The starting design is a 64-residue minibinder with three helices, modelled with its first two helices and their connecting loop against the strands and loops of a desulfoferrodoxin ferrous iron-binding domain-containing protein from Methanosarcina.

Target sequence: MAEEKINKPSDSKNLTEGEKKHVPAIHVPKTIIAGEPFDVIVEVGLIPHVMEEKHHIEWIELYLNDKKIGKVELSLHKNKKAEATFTVEADKSLAEKESKLRALESCNIHGLWEEFMTIRMS

Starting design: QTLEYDLNRAYSLLQEGFSREHVIAVLARAHGISVATARREYRRHKREREREYRRARRRRRRRQ

Predicted structure:
């Protein structure tokens, strides 16, 4: 794939420790104004994933309403923690509407994982 | 990671202007506790951290 499986917890309310290390955590500002840039932090995962040569997070992507905002390639010499910050500029027309954020990440051992968040811009 | 460590991270994120609602939800999910419990633990942690800051500041003033 294209057909590559995107993993998700088998029970969204009762995650295993392994799942907690892979489900991305998305952090957004308290106030988001459409047409003004804002930062989104994505950490992998809900609890820290290791960053070691044999087992690490390769990259993190962020999408807004299914459009790719960016991709951050992680490297062991630059990244002691699996995280990325994205500066997002959303069109003013999104004001007062719900928008969907999606974080996607790749673990070299455990494959692709994603998380979603609904936000509403002023 | 321990809850106390993640509460420190949560405090920092909120000081930087990140959404409390989402930070608390991440804490709850990461530690298998309710949102209500996570919120209560965060409020306790915040109060203790701010109390320690005030004590440290008073000690510096008295030494001067």
């Amino acid at each position: 794939m294209a057909e590559e499986k995107i993993n998700k917890p088998s029970d969204s309310k009762n995650l295993t420790e392994g799942e907690k290390k892979h489900v991305p955590a998305i952090h957004v500002p308290k106030t988001i104004i459409a047409g003004e840039p804002f930062d989104v932090i994505v950490e992998v995962g809900l609890i820290p994933h290791v960053m070691e040569e044999k087992h690490h997070i390769e990259w993190i992507e962020l999408y807004l309403n299914d459009k790719k905002i960016g991709k951050v390639e992680l490297s062991l010499h630059k990244n002691k923690k699996a995280e990325a910050t994205f500066t997002v500029e959303a069109d003013k027309s999104l004001a007062e509407k719900e928008s969907k954020l999606r974080a996607l990440e790749s673990c070299n051992i455990h494959g692709l994982w994603e998380e979603f968040m609904t936000i509403r811009m002023s | 990671q321990t809850l106390e460590y993640d509460l420190n991270r949560a405090y920092s994120l909120l000081q930087e202007g990140f959404s409390r609602e989402h930070v608390i939800a991440v804490l709850a999910r990461a530690h298998g506790i309710s949102v209500a419990t996570a919120r209560r633990e965060y409020r306790r942690h915040k109060r203790e951290r701010e109390r320690e800051y005030r004590r440290a500041r008073r000690r510096r003033r008295r030494r001067q």

The binder's loop lies along the target's backbone, with G17 hydrogen bonded to target K30 and S19 to target V28, main chain to main chain. Between them, F18 rests on target H27, V28 and I41. In helix 1, R9 forms a salt bridge with target E43 close to target K81, and L13 leans on target H27. Q1 reaches target P48.

In helix 2, H22 meets target V28 and M117, and V26 covers target A25 and H27. R29 and A30 both lie against target L46, while R29 pairs with target E115 and the A30 backbone hydrogen bonds to target K20. Every structure and binding outcome here is computed, not measured. The baseline is the best design so far.

H22->F + R29->I + H31->D, all in helix 2, and their predicted consequence for complex formation: a large loss. The model no longer places the binder reliably, so there are no new contacts to read. Isoleucine cannot keep the salt bridge from R29 to target E115, which is one plausible cost. But phenylalanine also adds bulk by target V28 and M117, and aspartate adds charge where H31 grazes target K20. The starting design remains the baseline.

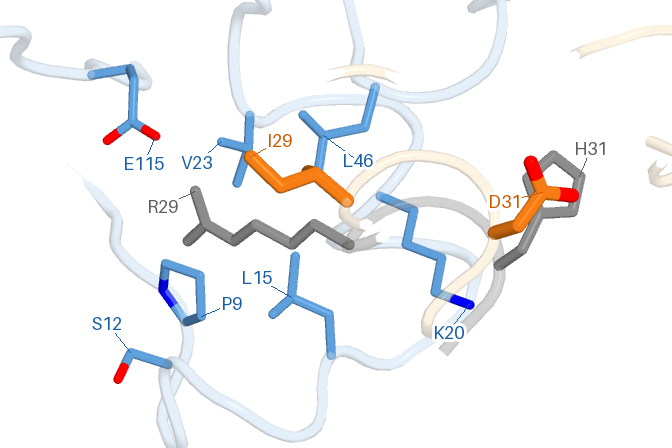
R29->I and H31->D overlaid on the earlier pose near target K20, L46 and E115, with old side chains gray, new ones orange and target residues blue. Only one of the repeated predictions is pictured each time, with dashes for its possible hydrogen bonds; only those that persist from model to model count as bonds in the text.

F18->Y + E41->I is worth a look, because it improves predicted binding. Tyrosine keeps the loop's aromatic contact with target H27, V28 and I41 and extends it to target P29, although binder H22 loses touch with target V28. Binder position 41, in helix 3, has no lasting contact before or after. The wider reach of the ring is the likelier explanation, but neither mutation is tested alone. Both enter the baseline.

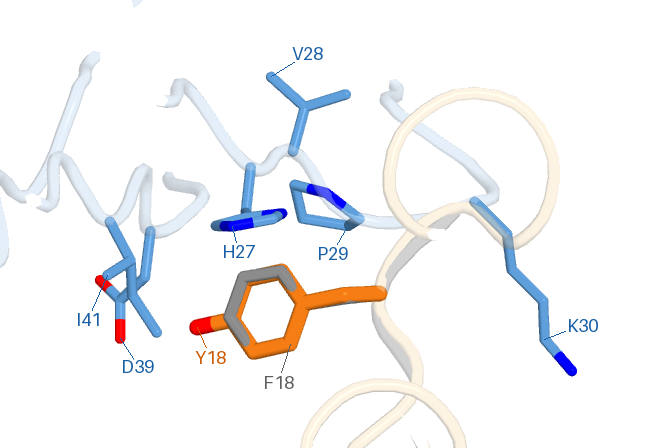
F18->Y beside target H27, V28, P29 and I41.

Against the target, R9->L makes for a much worse binder in the prediction. In the baseline, this helix 1 arginine bridges to both target E43 and E83. With leucine there, no dependable binding arrangement emerges. A hydrocarbon side chain offers these carboxylates neither charge nor hydrogen bonds, so the mutation probably removes an anchor. R9 stays.

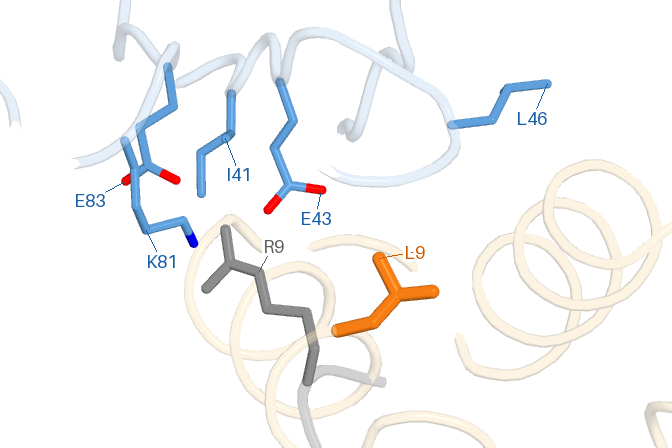
R9->L overlaid on the earlier pose, facing target E43, K81 and E83.

The R9->L + S19->D variant's predicted affinity sinks far below the baseline. Again the arginine is gone and the binder's placement is uncertain. Aspartate brings a negative charge to the loop position that holds the backbone of target V28, but R9->L already does comparable damage alone, so this design says little about S19->D. Neither is kept.

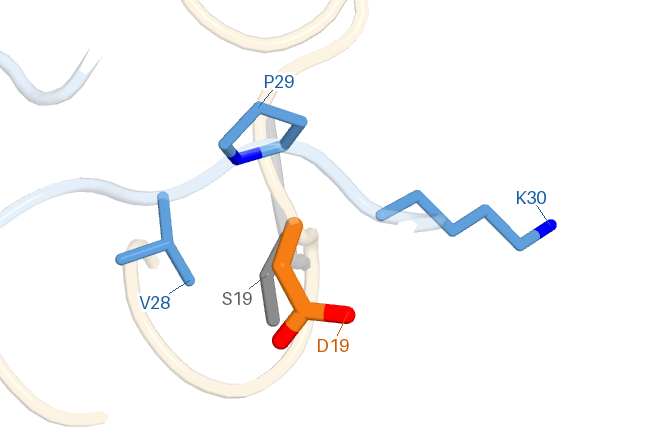
S19->D next to target V28, P29 and K30.

R9->D vs. the baseline: weaker, as modelled. The bridges to target E43 and E83 give way to one with target K81, and the aspartate sits close to the like charge of target E43. Elsewhere, binder Y5 settles on target P48 and H22 regains target V28. The loss is milder than with leucine, perhaps because this mixed patch offers a partner to either charge, while its acidic side favors arginine. The baseline holds.

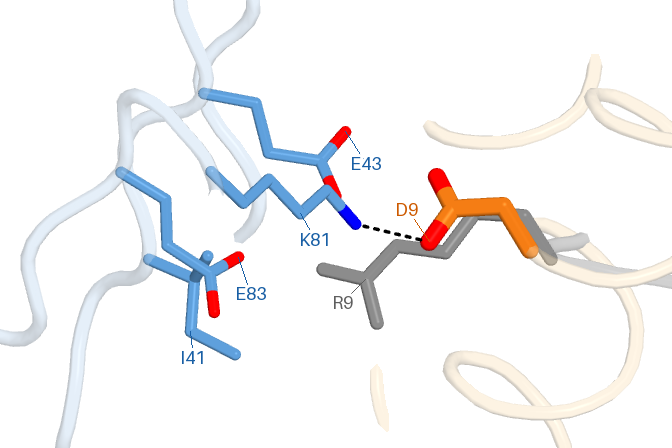
R9->D among target I41, E43, K81 and E83.

The computed effect of L13->R on binding is negative. This helix 1 position keeps its contact with target H27, adds target I41 and forms salt bridges with target E43 and E83, while binder Y5 gains target P48. The contacts alone do not explain the loss. Possibly the new arginine competes with binder R9 for the same glutamates, or pays to shed water where leucine sits easily. L13 stays.

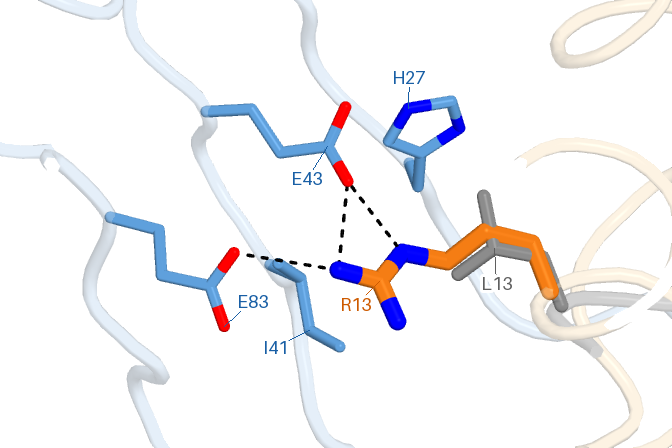
L13->R with target H27, I41, E43 and E83.

For Y5->I + Y18->Q + H22->Y, the predicted consequence for complex formation is a large loss. No trustworthy complex emerges. Glutamine removes the ring that spans target H27, V28, P29 and I41, tyrosine enlarges the side chain facing target M117, and isoleucine replaces a helix 1 residue that only brushes target P48 and K81. Lost aromatic packing is a reasonable suspect, though the effects cannot be separated. All three are dropped.

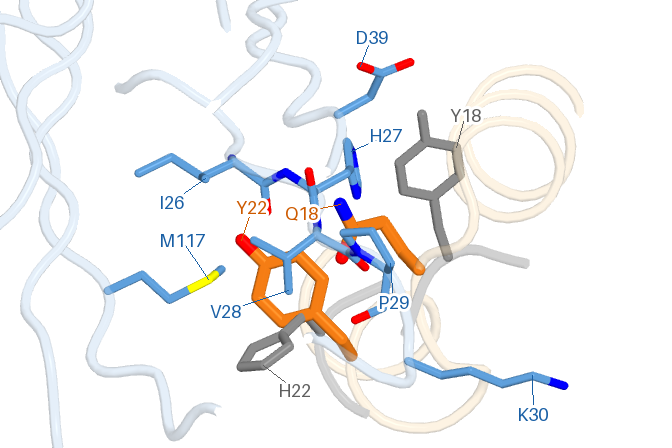
Y18->Q and H22->Y overlaid on the earlier pose, near target H27, V28, P29 and M117.

R9->H + Y18->L + V26->Y is worth a look, because it severely impairs predicted binding. The model cannot settle on a placement. Histidine is shorter than arginine and mostly neutral, so it is probably a poor partner for target E43 and E83. Leucine gives up the loop's flat ring, and tyrosine may crowd the spot where V26 fits against target A25, H27 and L46. Any of these could contribute, and none is kept.

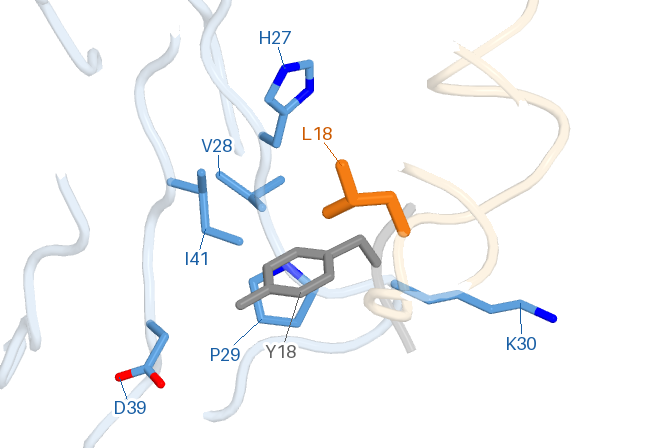
Y18->L beside target H27, V28, P29 and I41.

Against the target, G17->M + Y18->L + R29->Y is expected to make a far worse binder. Its position on the target is unresolved. Glycine can adopt backbone angles that methionine resists, which may matter for the loop's hydrogen bond to target K30. The design also loses the ring at binder position 18 and the charge that pairs with target E115. The baseline is unchanged.

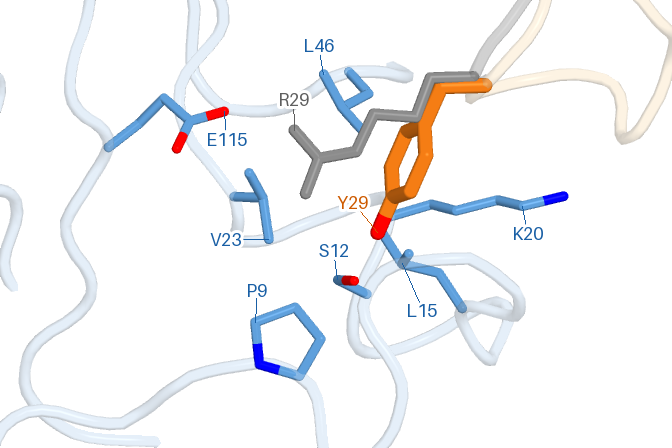
R29->Y overlaid on the earlier pose, near target K20, L46 and E115.

The T2->M + H22->N + I24->L variant's predicted affinity rises above the baseline. Where threonine has no stable contact at the start of helix 1, methionine lies on target I47 and P48, and binder Y5 joins it on that proline. In helix 2, asparagine keeps the contact with target M117, and position 24 stays out of the interface. Better coverage of a hydrophobic target loop may explain the gain, though no mutation is isolated. All three are carried forward.

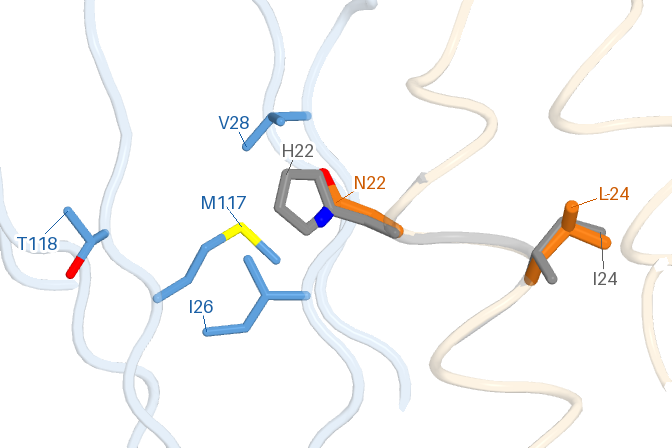
H22->N and I24->L with target I26, V28, M117 and T118.

L14->I vs. the baseline: about equivalent in predicted binding. Neither side chain engages the target steadily from this helix 1 position, and swapping one hydrophobic isomer for another apparently disturbs little. L14 stays.

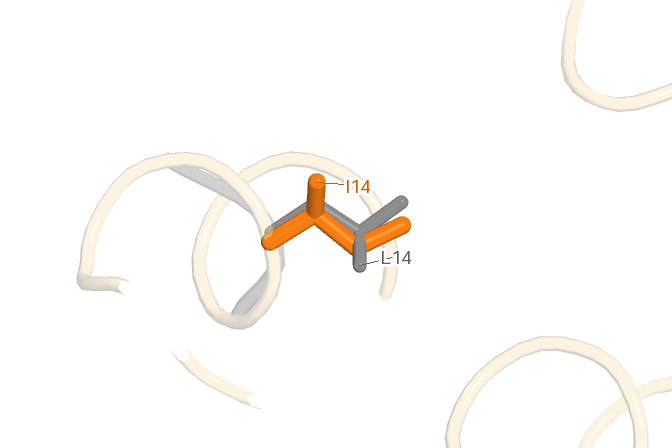
L14->I, with no target residue near enough to draw.

The modelled effect of Y18->R + S19->Y + N22->G on binding is strongly negative. The binder has no reliable placement. Arginine puts a flexible, charged chain where the ring covers target V28, P29 and I41, and tyrosine adds bulk next door. Glycine removes the side chain facing target M117 and may loosen helix 2. Their separate costs are unknown, and all are dropped.

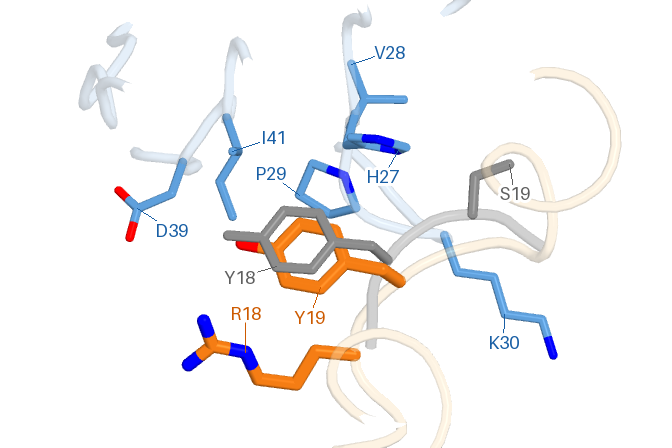
Y18->R and S19->Y overlaid on the earlier pose, by target H27, V28, P29 and K30.

D6->S and its predicted consequence for complex formation: a gain. In helix 1, aspartate only skims target I47 and P48, and serine skims just I47. Binder V26 also loses its contact with target L46, so the contacts do not account for the improvement. Removing a charge beside a hydrophobic patch may make that patch easier to bury. S6 joins the baseline.

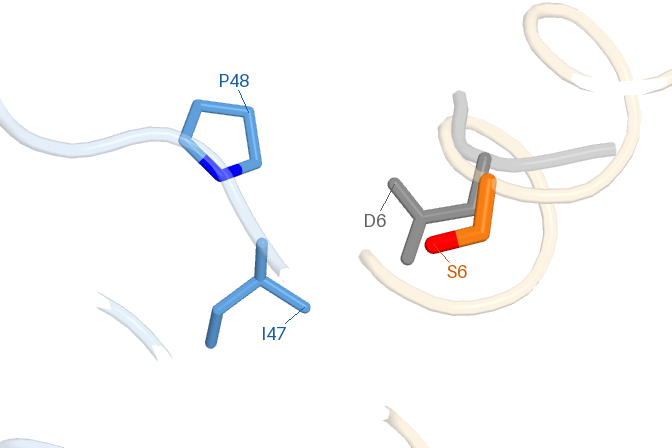
D6->S near target I47 and P48.

L14->I + R55->L + R59->A is worth a look, because it hardly moves predicted binding. None of these positions holds a contact with the target before or after. The arginines at 55 and 59 in helix 3 appear dispensable where R9 is not, which suggests that the placement of a charge matters more than the total. The baseline stands.

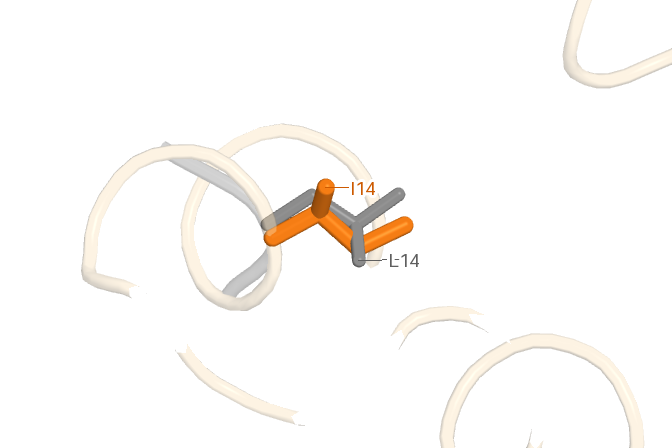
L14->I in the binder, with no target residue within drawing range.

Against the target, M2->V makes for an essentially unchanged binder in the model. Valine still meets target I47 but no longer reaches target P48. A smaller hydrophobic side chain seems sufficient, so methionine's contact with the proline is unlikely to explain the earlier gain by itself. M2 stays.

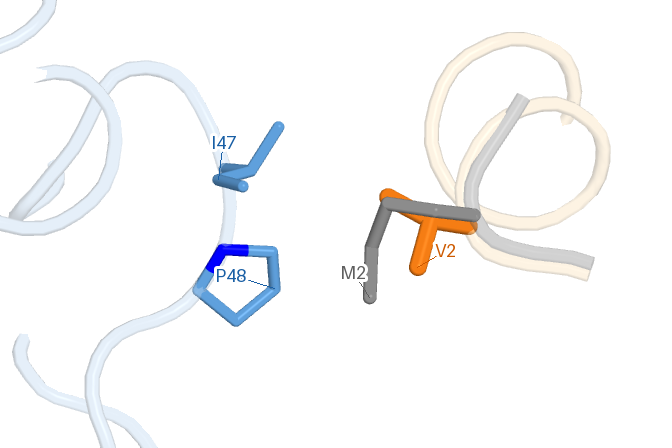
M2->V beside target I47 and P48.

The S19->R variant's predicted affinity stays about level with the baseline. Arginine keeps both the packing and the backbone hydrogen bond with target V28. Binder V23 picks up target H27 and V26 regains target L46, without evident benefit. The position probably tolerates this much larger residue because its hydrogen bond uses the main chain. S19 stays.

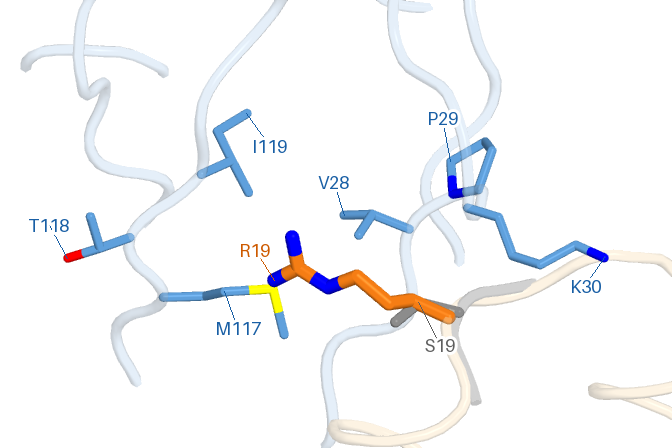
S19->R with target V28, P29, K30 and M117.

The computed effect of E16->T on binding is roughly neutral. This position at the end of helix 1 makes no persistent target contact with either side chain, so its charge appears to contribute little. E16 stays.

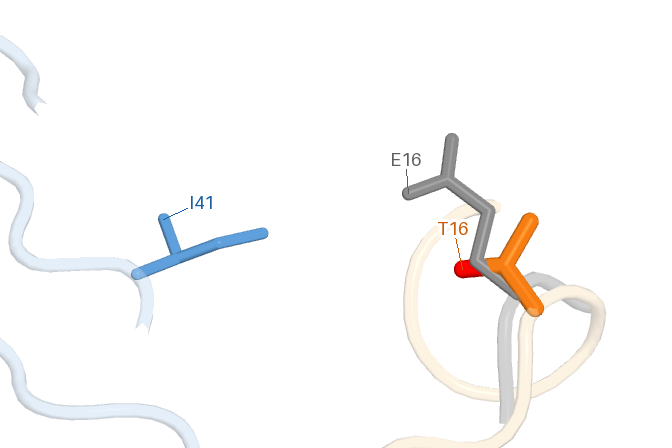
E16->T near target I41.

The best design overall is the one reached with D6->S, carrying T2->M + D6->S + F18->Y + H22->N + I24->L + E41->I. It is predicted to bind far better than the start, and its interface is modelled with confidence. In that model, binder Y5 also hydrogen bonds to target K81.

Final design: QMLEYSLNRAYSLLQEGYSRENVLAVLARAHGISVATARRIYRRHKREREREYRRARRRRRRRQ

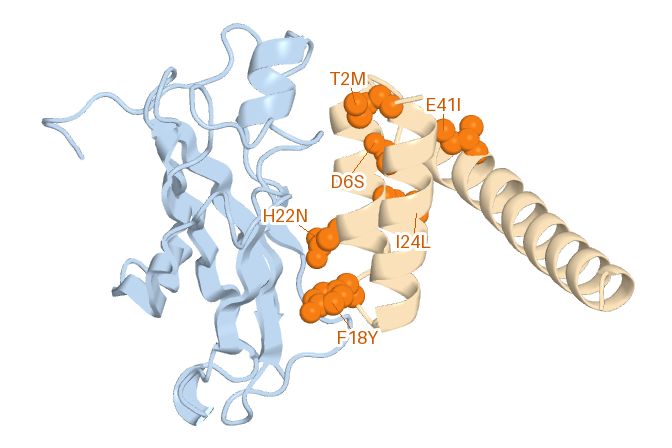
The whole final complex, with the target pale blue, the binder pale orange and the side chains that differ from the start as orange spheres.

For this target, the predictions favor arginine at binder position 9, facing target E43 and E83, and leucine at 13, against target H27. Single mutations support both: leucine or aspartate at 9 is costly, and so is arginine at 13 despite its added salt bridges. Near target I47 and P48, serine is preferred to aspartate at binder position 6, while methionine and valine serve about equally at 2.

The favored loop keeps its backbone hydrogen bonds to target V28 and K30, with glycine at 17, an aromatic ring at 18 (tyrosine in the best design) and serine or arginine at 19. Helix 2 offers asparagine at 22 to target M117, a compact valine at 26 to target A25 and H27, arginine at 29 to target E115, and alanine at 30 to target K20 and L46. The evidence for binder positions 17, 18, 22, 26 and 29 comes only from combined mutations, and 30 is untested. Within those limits, the predictions argue against removing the loop's ring or glycine, placing bulky aromatics at 22 or 26, or giving up the charge at 29. They show little to gain from the changes tried at the noncontacting positions 14, 16, 55 and 59.